The binder covered an exposed strand of a ubiquitin-like domain-containing protein from Paramecium, along with the neighbouring strand, nearby loops and one side of a helix. This surface mixed aromatic side chains with charged ones.

Target sequence: MEPLKIYLRIKRENRVFFFECSLLDPVEILKRKLLPYYKQEIQDMRIYFGDRLLDDKANLQDQAVPNDSCLILKLRKGMSGEWDE

Starting sequence of the 92-residue minibinder: GPDPNTLPLKYKRADFAIQWDPDDPDYVLIRIMLPASRVKKIRRVRLENPKGKSRTAKGEVIKYDKDLGLATIRVPKAELAKVLPLDDYVSR

Backbone model:
């Protein structure tokens, strides 16, 4: 039984990720799941819930991220240093 | 028992990504971490939505990155669109 399981969508451009995680997982776990799909490092990733930038070290429950939420991934380009809009 | 030629993708059970196939708008690309032994057997993908409705479509593994364990599976969009609103989730 896993009462703390939640399911999230994470969207960037033409791609949507479907991830299973725990409410007690720090947001960094989501970024680690994203690493195989991108060449960026964790510090070059931002995950938003609505217009709130999520803190990597805080868990999803403390940041009030509901089950079945759709989150937004934004990346920083390595050469330009600019974040996605 | 489970069919090894069908990859089940259940919402809430597996980590995966869906994106447009850049070469053909009638297809999507599913990207998922899988062991090489599993990838060799895939011929179909079954996608189940949160309400338990599912559809099965032909799936062709077009790329496998052995270093990452990441498979790319090309799947016709039409059958999967019946269980997910792909146009709402995956923009061009």
């Amino acid at each position: 039984m896993e009462p703390l399981k939640i399911y999230l969508r994470i969207k960037r451009e033409n791609r949507v990720f479907f991830f299973e995680c725990s409410l007690l997982d720090p947001v960094e776990i989501l970024k680690r799941k994203l690493l195989p799909y991108y060449k960026q490092e964790i510090q070059d990733m931002r995950i938003y819930f609505g217009d709130r930038l999520l803190d990597d070290k805080a868990n999803l429950q403390d940041q009030a991220v509901p089950n079945d939420s759709c989150l937004i991934l934004k990346l920083r380009k390595g050469m330009s240093g600019e974040w996605d809009e | 028992g489970p069919d090894p030629n069908t990859l089940p993708l259940k919402y809430k059970r597996a980590d995966f990504a869906i994106q447009w196939d850049p070469d053909d708008p009638d297809y999507v690309l599913i990207r998922i971490m899988l062991p090489a032994s599993r990838v060799k057997k895939i011929r179909r993908v079954r996608l189940e939505n949160p309400k338990g409705k599912s559809r099965t479509a032909k799936g062709e593994v077009i790329k496998y990155d052995k270093d990452l364990g990441l498979a790319t599976i090309r799947v016709p969009k039409a059958e999967l669109a019946k269980v997910l609103p792909l146009d709402d989730y995956v923009s061009r």

All structures and changes in binding described here were computed by a model, and none was measured.

In the starting design, the binder's second strand lay alongside the exposed strand, with Phe16 and Ile18 making backbone hydrogen bonds to target Phe18 and Val16, respectively. The binder's preceding loop and C-terminal helix gathered around target Phe18, while its Arg31, Met33 and Leu70 met the target helix. Each mutant was compared with the working design, meaning the best design up to that point.

Ala17→Glu was expected to give a weaker binder. Ala17, on the pairing strand, had rested against target Arg15 and Phe17, and the mutant could not be placed with confidence. The site probably lacked room for a larger, charged side chain, even with an arginine nearby.

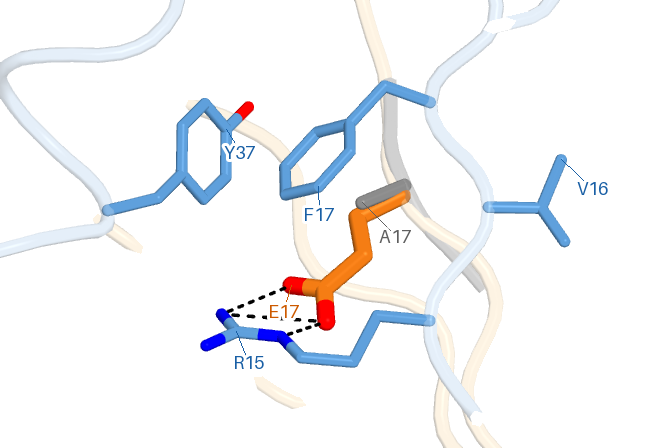
Ala17→Glu, with the old side chain in gray, the new one in orange, and target Arg15, Val16, Phe17 and Tyr37 in blue. Each close-up shows one of several predicted models, with close polar atoms joined by dashes; the text goes by what most predictions agree on, which may be fewer bonds.

Tyr11→His + Phe16→Gln was far inferior by the score. Loop residue Tyr11 and strand residue Phe16 had both leaned on target Phe18, and no reliable pose emerged without them. More polar side chains plausibly covered that ring poorly, although the edits could not be judged separately.

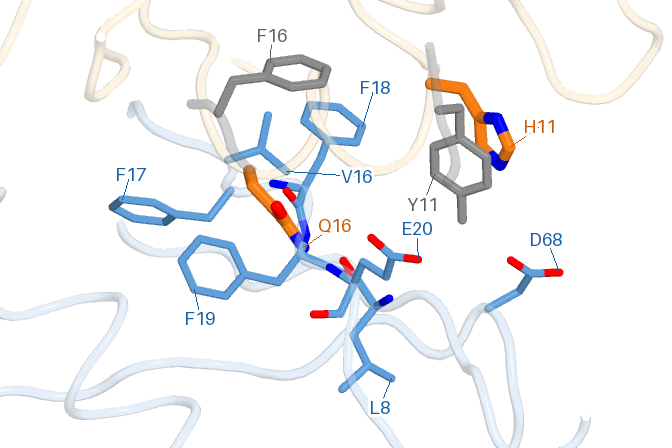
Tyr11→His + Phe16→Gln laid onto the earlier design's pose, near target Phe17, Phe18 and Phe19.

A much weaker binder was expected from Gln19→Tyr + Trp20→Ser. Further along the pairing strand, Gln19 had lain against target Arg15 and hydrogen-bonded to it, while Trp20 only grazed target Asn14. The mutant's placement was uncertain, so loss of that bond and disturbance of the strand both remained possible causes.

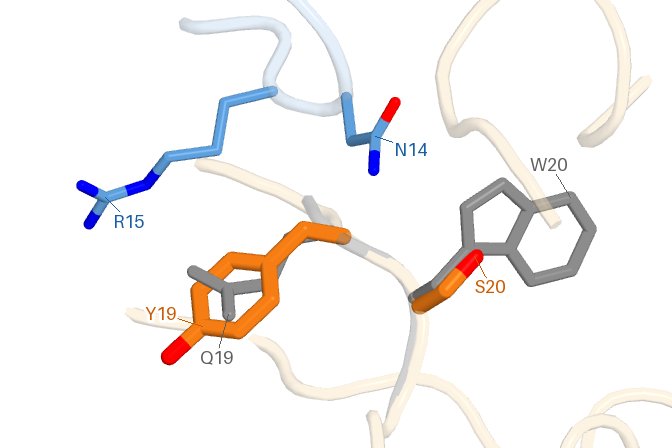
Gln19→Tyr + Trp20→Ser beside target Asn14 and Arg15.

Ala14→Gly + Arg31→Val was superior by the score and became the working design. In the loop, Ala14 had hardly reached target Phe18, whereas Gly14 made a backbone hydrogen bond with it. On the third strand, valine removed a positive charge near target Arg15 but gave up most of the contact with target Tyr37. New backbone bonds formed to target Glu20 and Tyr37, while binder Asp15 lost several contacts. Either edit could have supplied the gain.

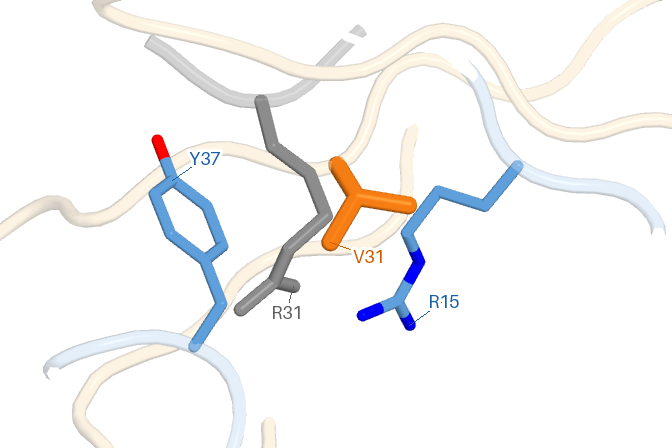
Arg31→Val with target Arg15 and Tyr37.

With Val90→Leu, the design was expected to be a stronger binder, and the edit was kept. In the working design, Val90 of the C-terminal helix had no consistent partner, but leucine reached target Val16. Its extra length probably improved hydrophobic contact, though hydrogen bonds from the binder's loop also rearranged.

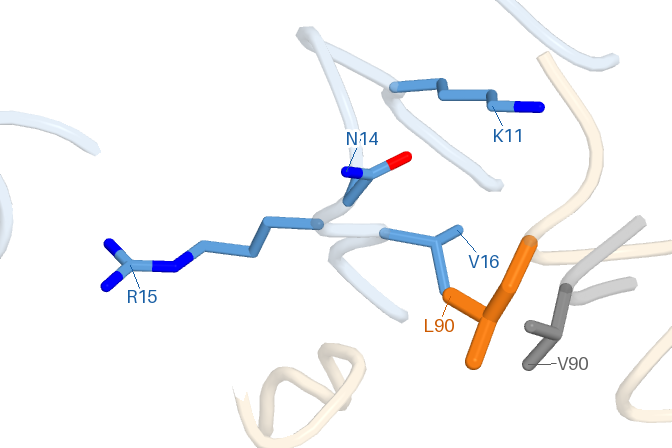
Val90→Leu near target Lys11, Asn14, Arg15 and Val16.

Ala17→Glu, repeated on this background, was far inferior by the score. Alanine had again sat against target Arg15 and Phe17, and glutamate again left no trustworthy pose. This supported the idea of a tight site suited to a small, uncharged residue.

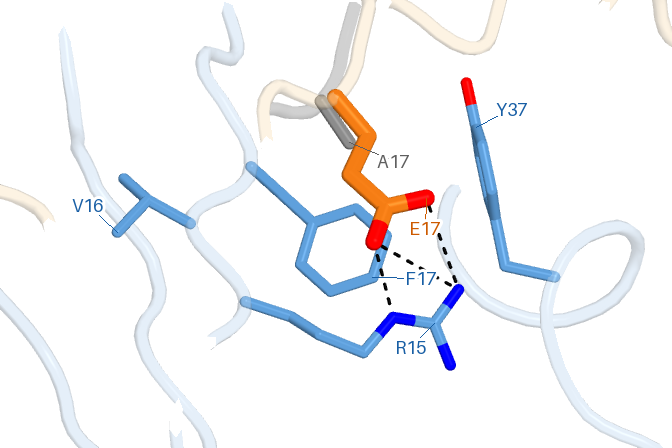
Ala17→Glu among target Arg15, Val16, Phe17 and Tyr37.

The Lys12→Ile + Phe16→Gly mutant was expected to bind much more weakly. Lys12, in the loop, had contacted target Tyr7 and formed a salt bridge with target Asp68, while Phe16 had covered target Phe18. The new contacts could not be modelled reliably. Glycine removed a ring and generally favors strands poorly, which may have mattered alongside the lost charge.

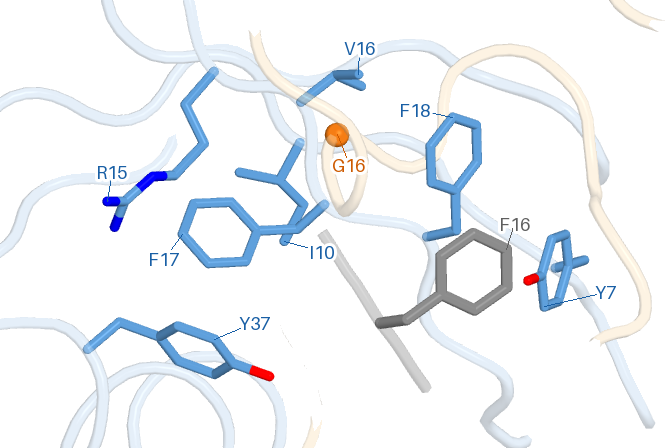
Phe16→Gly laid onto the earlier design's pose, with target Tyr7, Phe17, Phe18 and Tyr37.

Tyr11→Glu + Gln19→Glu came out superior by the score, and both edits were carried forward. Glu19 stayed against target Arg15, replacing a hydrogen bond with a salt bridge. Glu11 only brushed target Tyr7, where tyrosine had packed against both that residue and target Phe18, and binder Leu90 eased away from target Val16. Added negative charge may have suited this arginine-bearing surface, but neither edit was isolated.

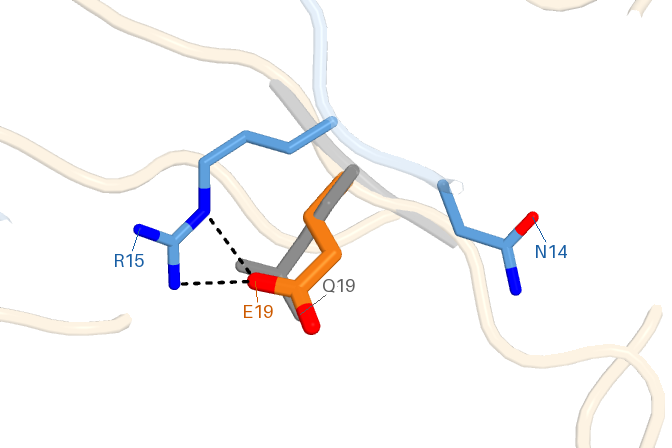
Gln19→Glu next to target Asn14 and Arg15.

For Lys12→Ala + Tyr89→Ile, the expectation was a much weaker binder. Ala12 kept none of lysine's contacts with target Tyr7 and Asp68. In the C-terminal helix, Ile89 touched target Val16 and Phe18 but lacked tyrosine's packing against target Arg9 and its backbone bond to target Lys11. Binder Gly14 and Trp20 also lost backbone bonds, so several losses could have contributed.

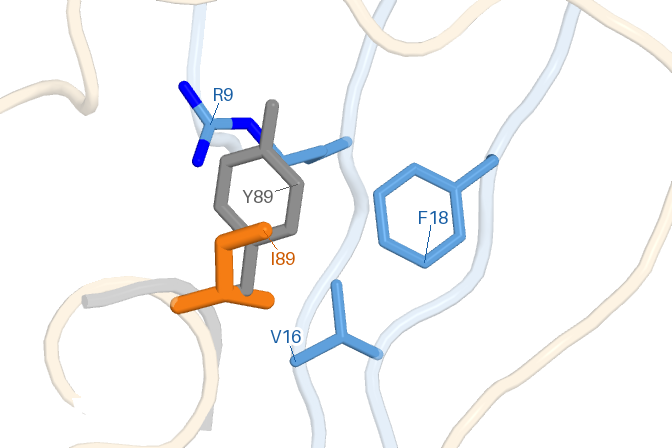
Tyr89→Ile with target Arg9, Val16 and Phe18.

By the score, Phe16→Ile + Ser91→Glu was far inferior. Ile16 still touched target Phe18 and gained a backbone bond to target Tyr37, but its strand pairing with the former was gone. Near the binder's C terminus, Glu91 retained serine's backbone bond to target Lys11. The contacts suggested that a beta-branched residue fitted position 16 poorly, without ruling out a cost from Glu91.

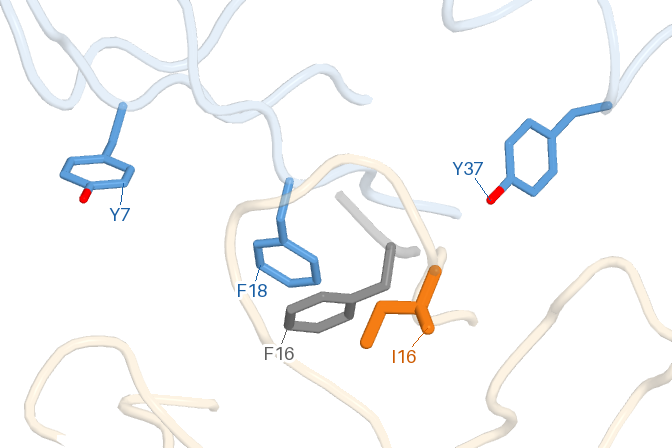
Phe16→Ile beside target Tyr7, Phe18 and Tyr37.

Gly14→Leu + Leu90→Tyr was expected to make a weaker binder. Leu14 lost glycine's backbone bond to target Glu20 and scarcely met target Phe18. Tyr90 exchanged a marginal contact with target Val16 for one with target Lys11. Neither larger side chain seemed to find useful packing, and new contacts elsewhere apparently did not compensate.

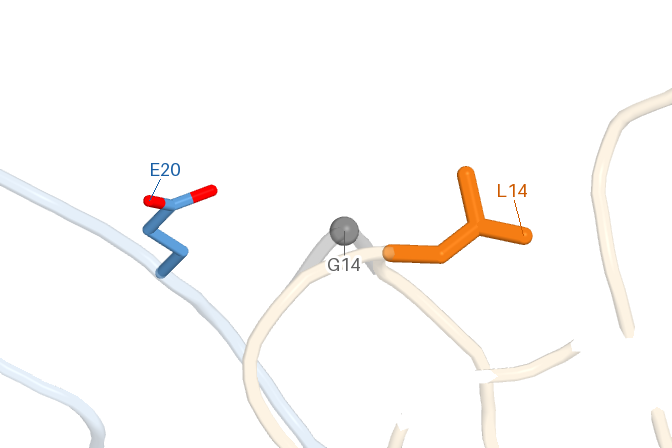
Gly14→Leu near target Glu20.

Asp15→Ile + Tyr89→Asp proved far inferior by the score. In the loop, Ile15 spread across target Phe17, Phe19, Lys33, Leu34 and Tyr37, but gave up aspartate's salt bridge to that lysine and its hydrogen bond to the backbone of target Glu20. Asp89 gained a salt bridge with target Arg9 while leaving target Phe18, and binder Lys12 lost its own bridge. The new contacts were presumably worth less than the polar links and aromatic packing they replaced.

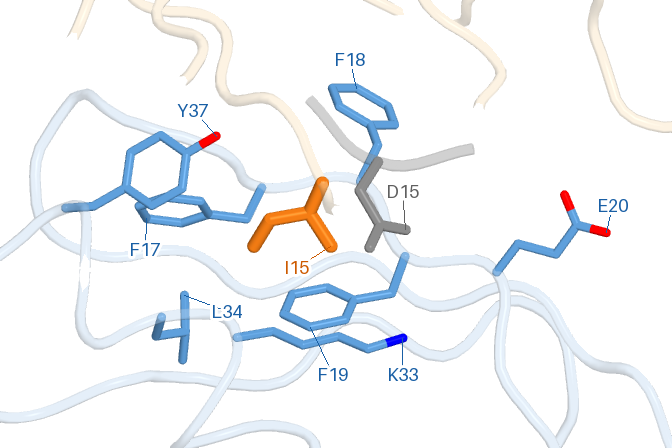
Asp15→Ile among target Phe17, Phe19, Glu20, Lys33, Leu34 and Tyr37.

Glu19→Ser left the expected binding about the same and was not adopted. Serine still lay against target Arg15 but could not form the salt bridge. Because this edit stood alone, it suggested that the bridge contributed little.

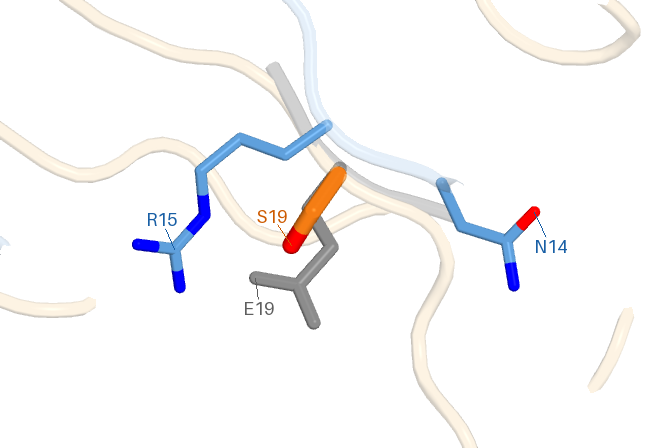
Glu19→Ser with target Asn14 and Arg15.

Glu19→Gln + Ile32→Met was roughly level by the score, so the working design stood. Gln19 restored the hydrogen bond to target Arg15 in place of the salt bridge, and third-strand Met32 only skimmed target Tyr37, as isoleucine had. This hinted that the earlier gain from the paired glutamates owed more to position 11.

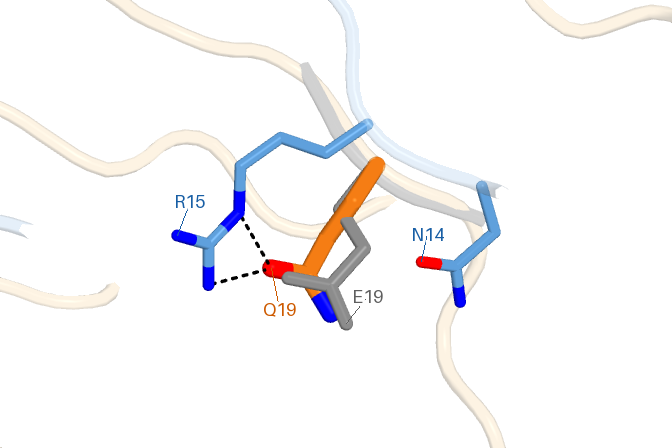
Glu19→Gln beside target Asn14 and Arg15.

Trp20→Leu + Val31→Arg was expected to be a stronger binder and became the working design. Leu20 preserved tryptophan's backbone pairing and packing with target Asn14. The restored Arg31 lay against target Tyr37, as valine by then did, and brought a like charge back near target Arg15. These local contacts did not explain the gain. Elsewhere, binder Glu11, Asp88 and Tyr89 picked up contacts with target Phe18, Lys11 and Val16, respectively, which may have helped.

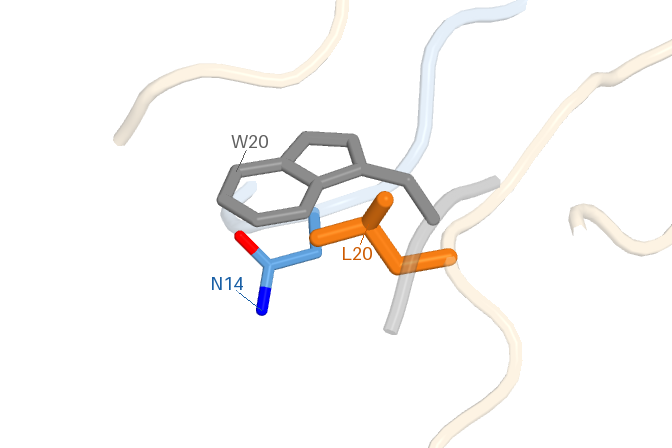
Trp20→Leu next to target Asn14.

Lys12→Ala + Glu19→Gln made little difference to the score and was not kept. Ala12 lost the salt bridge to target Asp68 but stayed against target Tyr7, and Gln19 again traded a salt bridge for a hydrogen bond to target Arg15. Tolerance of alanine here pointed toward Tyr89→Ile as the costlier part of the earlier pair, although the background had changed.

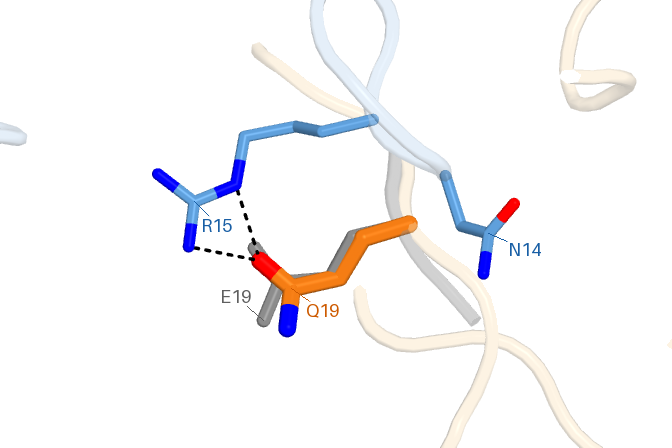
Glu19→Gln near target Asn14 and Arg15.

Gly14→Ser + Phe16→Met was expected to bind about as well as the working design, which was retained. Ser14 lost the backbone bond to target Glu20, while Met16 kept both the strand pairing and the packing with target Phe18. A flexible, unbranched hydrophobic side chain seemed able to stand in for the ring.

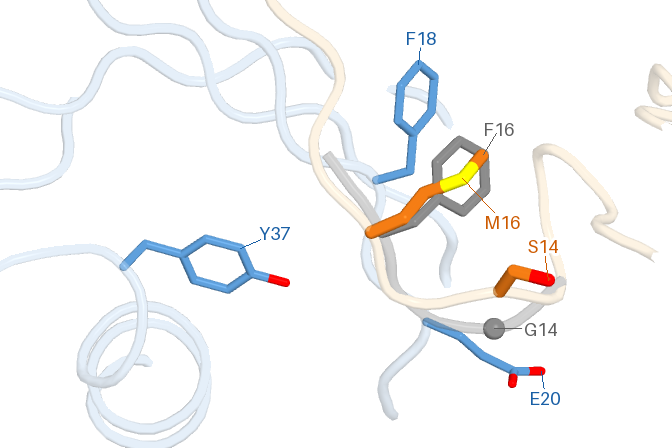
Gly14→Ser + Phe16→Met with target Phe18, Glu20 and Tyr37.

The best design overall was the one produced by Trp20→Leu + Val31→Arg. It differed from the start by Tyr11→Glu + Ala14→Gly + Gln19→Glu + Trp20→Leu + Val90→Leu, position 31 having returned to arginine. It was far superior to the start by the score, and its confidently modelled interface included a salt bridge from binder Glu11 to target Arg9.

Final sequence: GPDPNTLPLKEKRGDFAIELDPDDPDYVLIRIMLPASRVKKIRRVRLENPKGKSRTAKGEVIKYDKDLGLATIRVPKAELAKVLPLDDYLSR

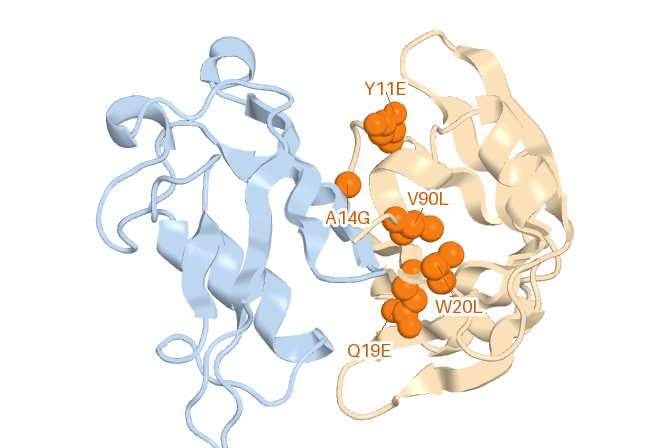
The whole final complex, with the target in pale blue, the binder in pale orange and the side chains that differ from the start as orange spheres.

Against this target, the predictions favored a binder strand that paired through positions 16, 18 and 20 with target Phe18, Val16 and Asn14, together with hydrophobic cover for target Phe18. On the binder, that meant phenylalanine or possibly methionine at 16, a small alanine at 17 and tyrosine at 89, alongside Ile18, which was never varied. Leucine was preferred to valine at 90, the only gain traced to a single edit, and leucine also served at 20. Around this core, the favored design set binder Glu11 by target Arg9 and binder Asp15 by target Lys33, with a small residue at 14. Binder position 19 accepted glutamate, glutamine or serine, and the salt bridge from position 12 appeared dispensable in the best design.

The clearest thing to avoid in the binder was glutamate at 17. Glutamine, glycine or isoleucine at 16, isoleucine or aspartate at 89, isoleucine at 15, leucine at 14 and tyrosine at 19 or 90 were also disfavored, though each was seen only with a second edit. On the whole, the predictions favored preserving strand pairing and the packing around target Phe18 over adding salt bridges at their expense.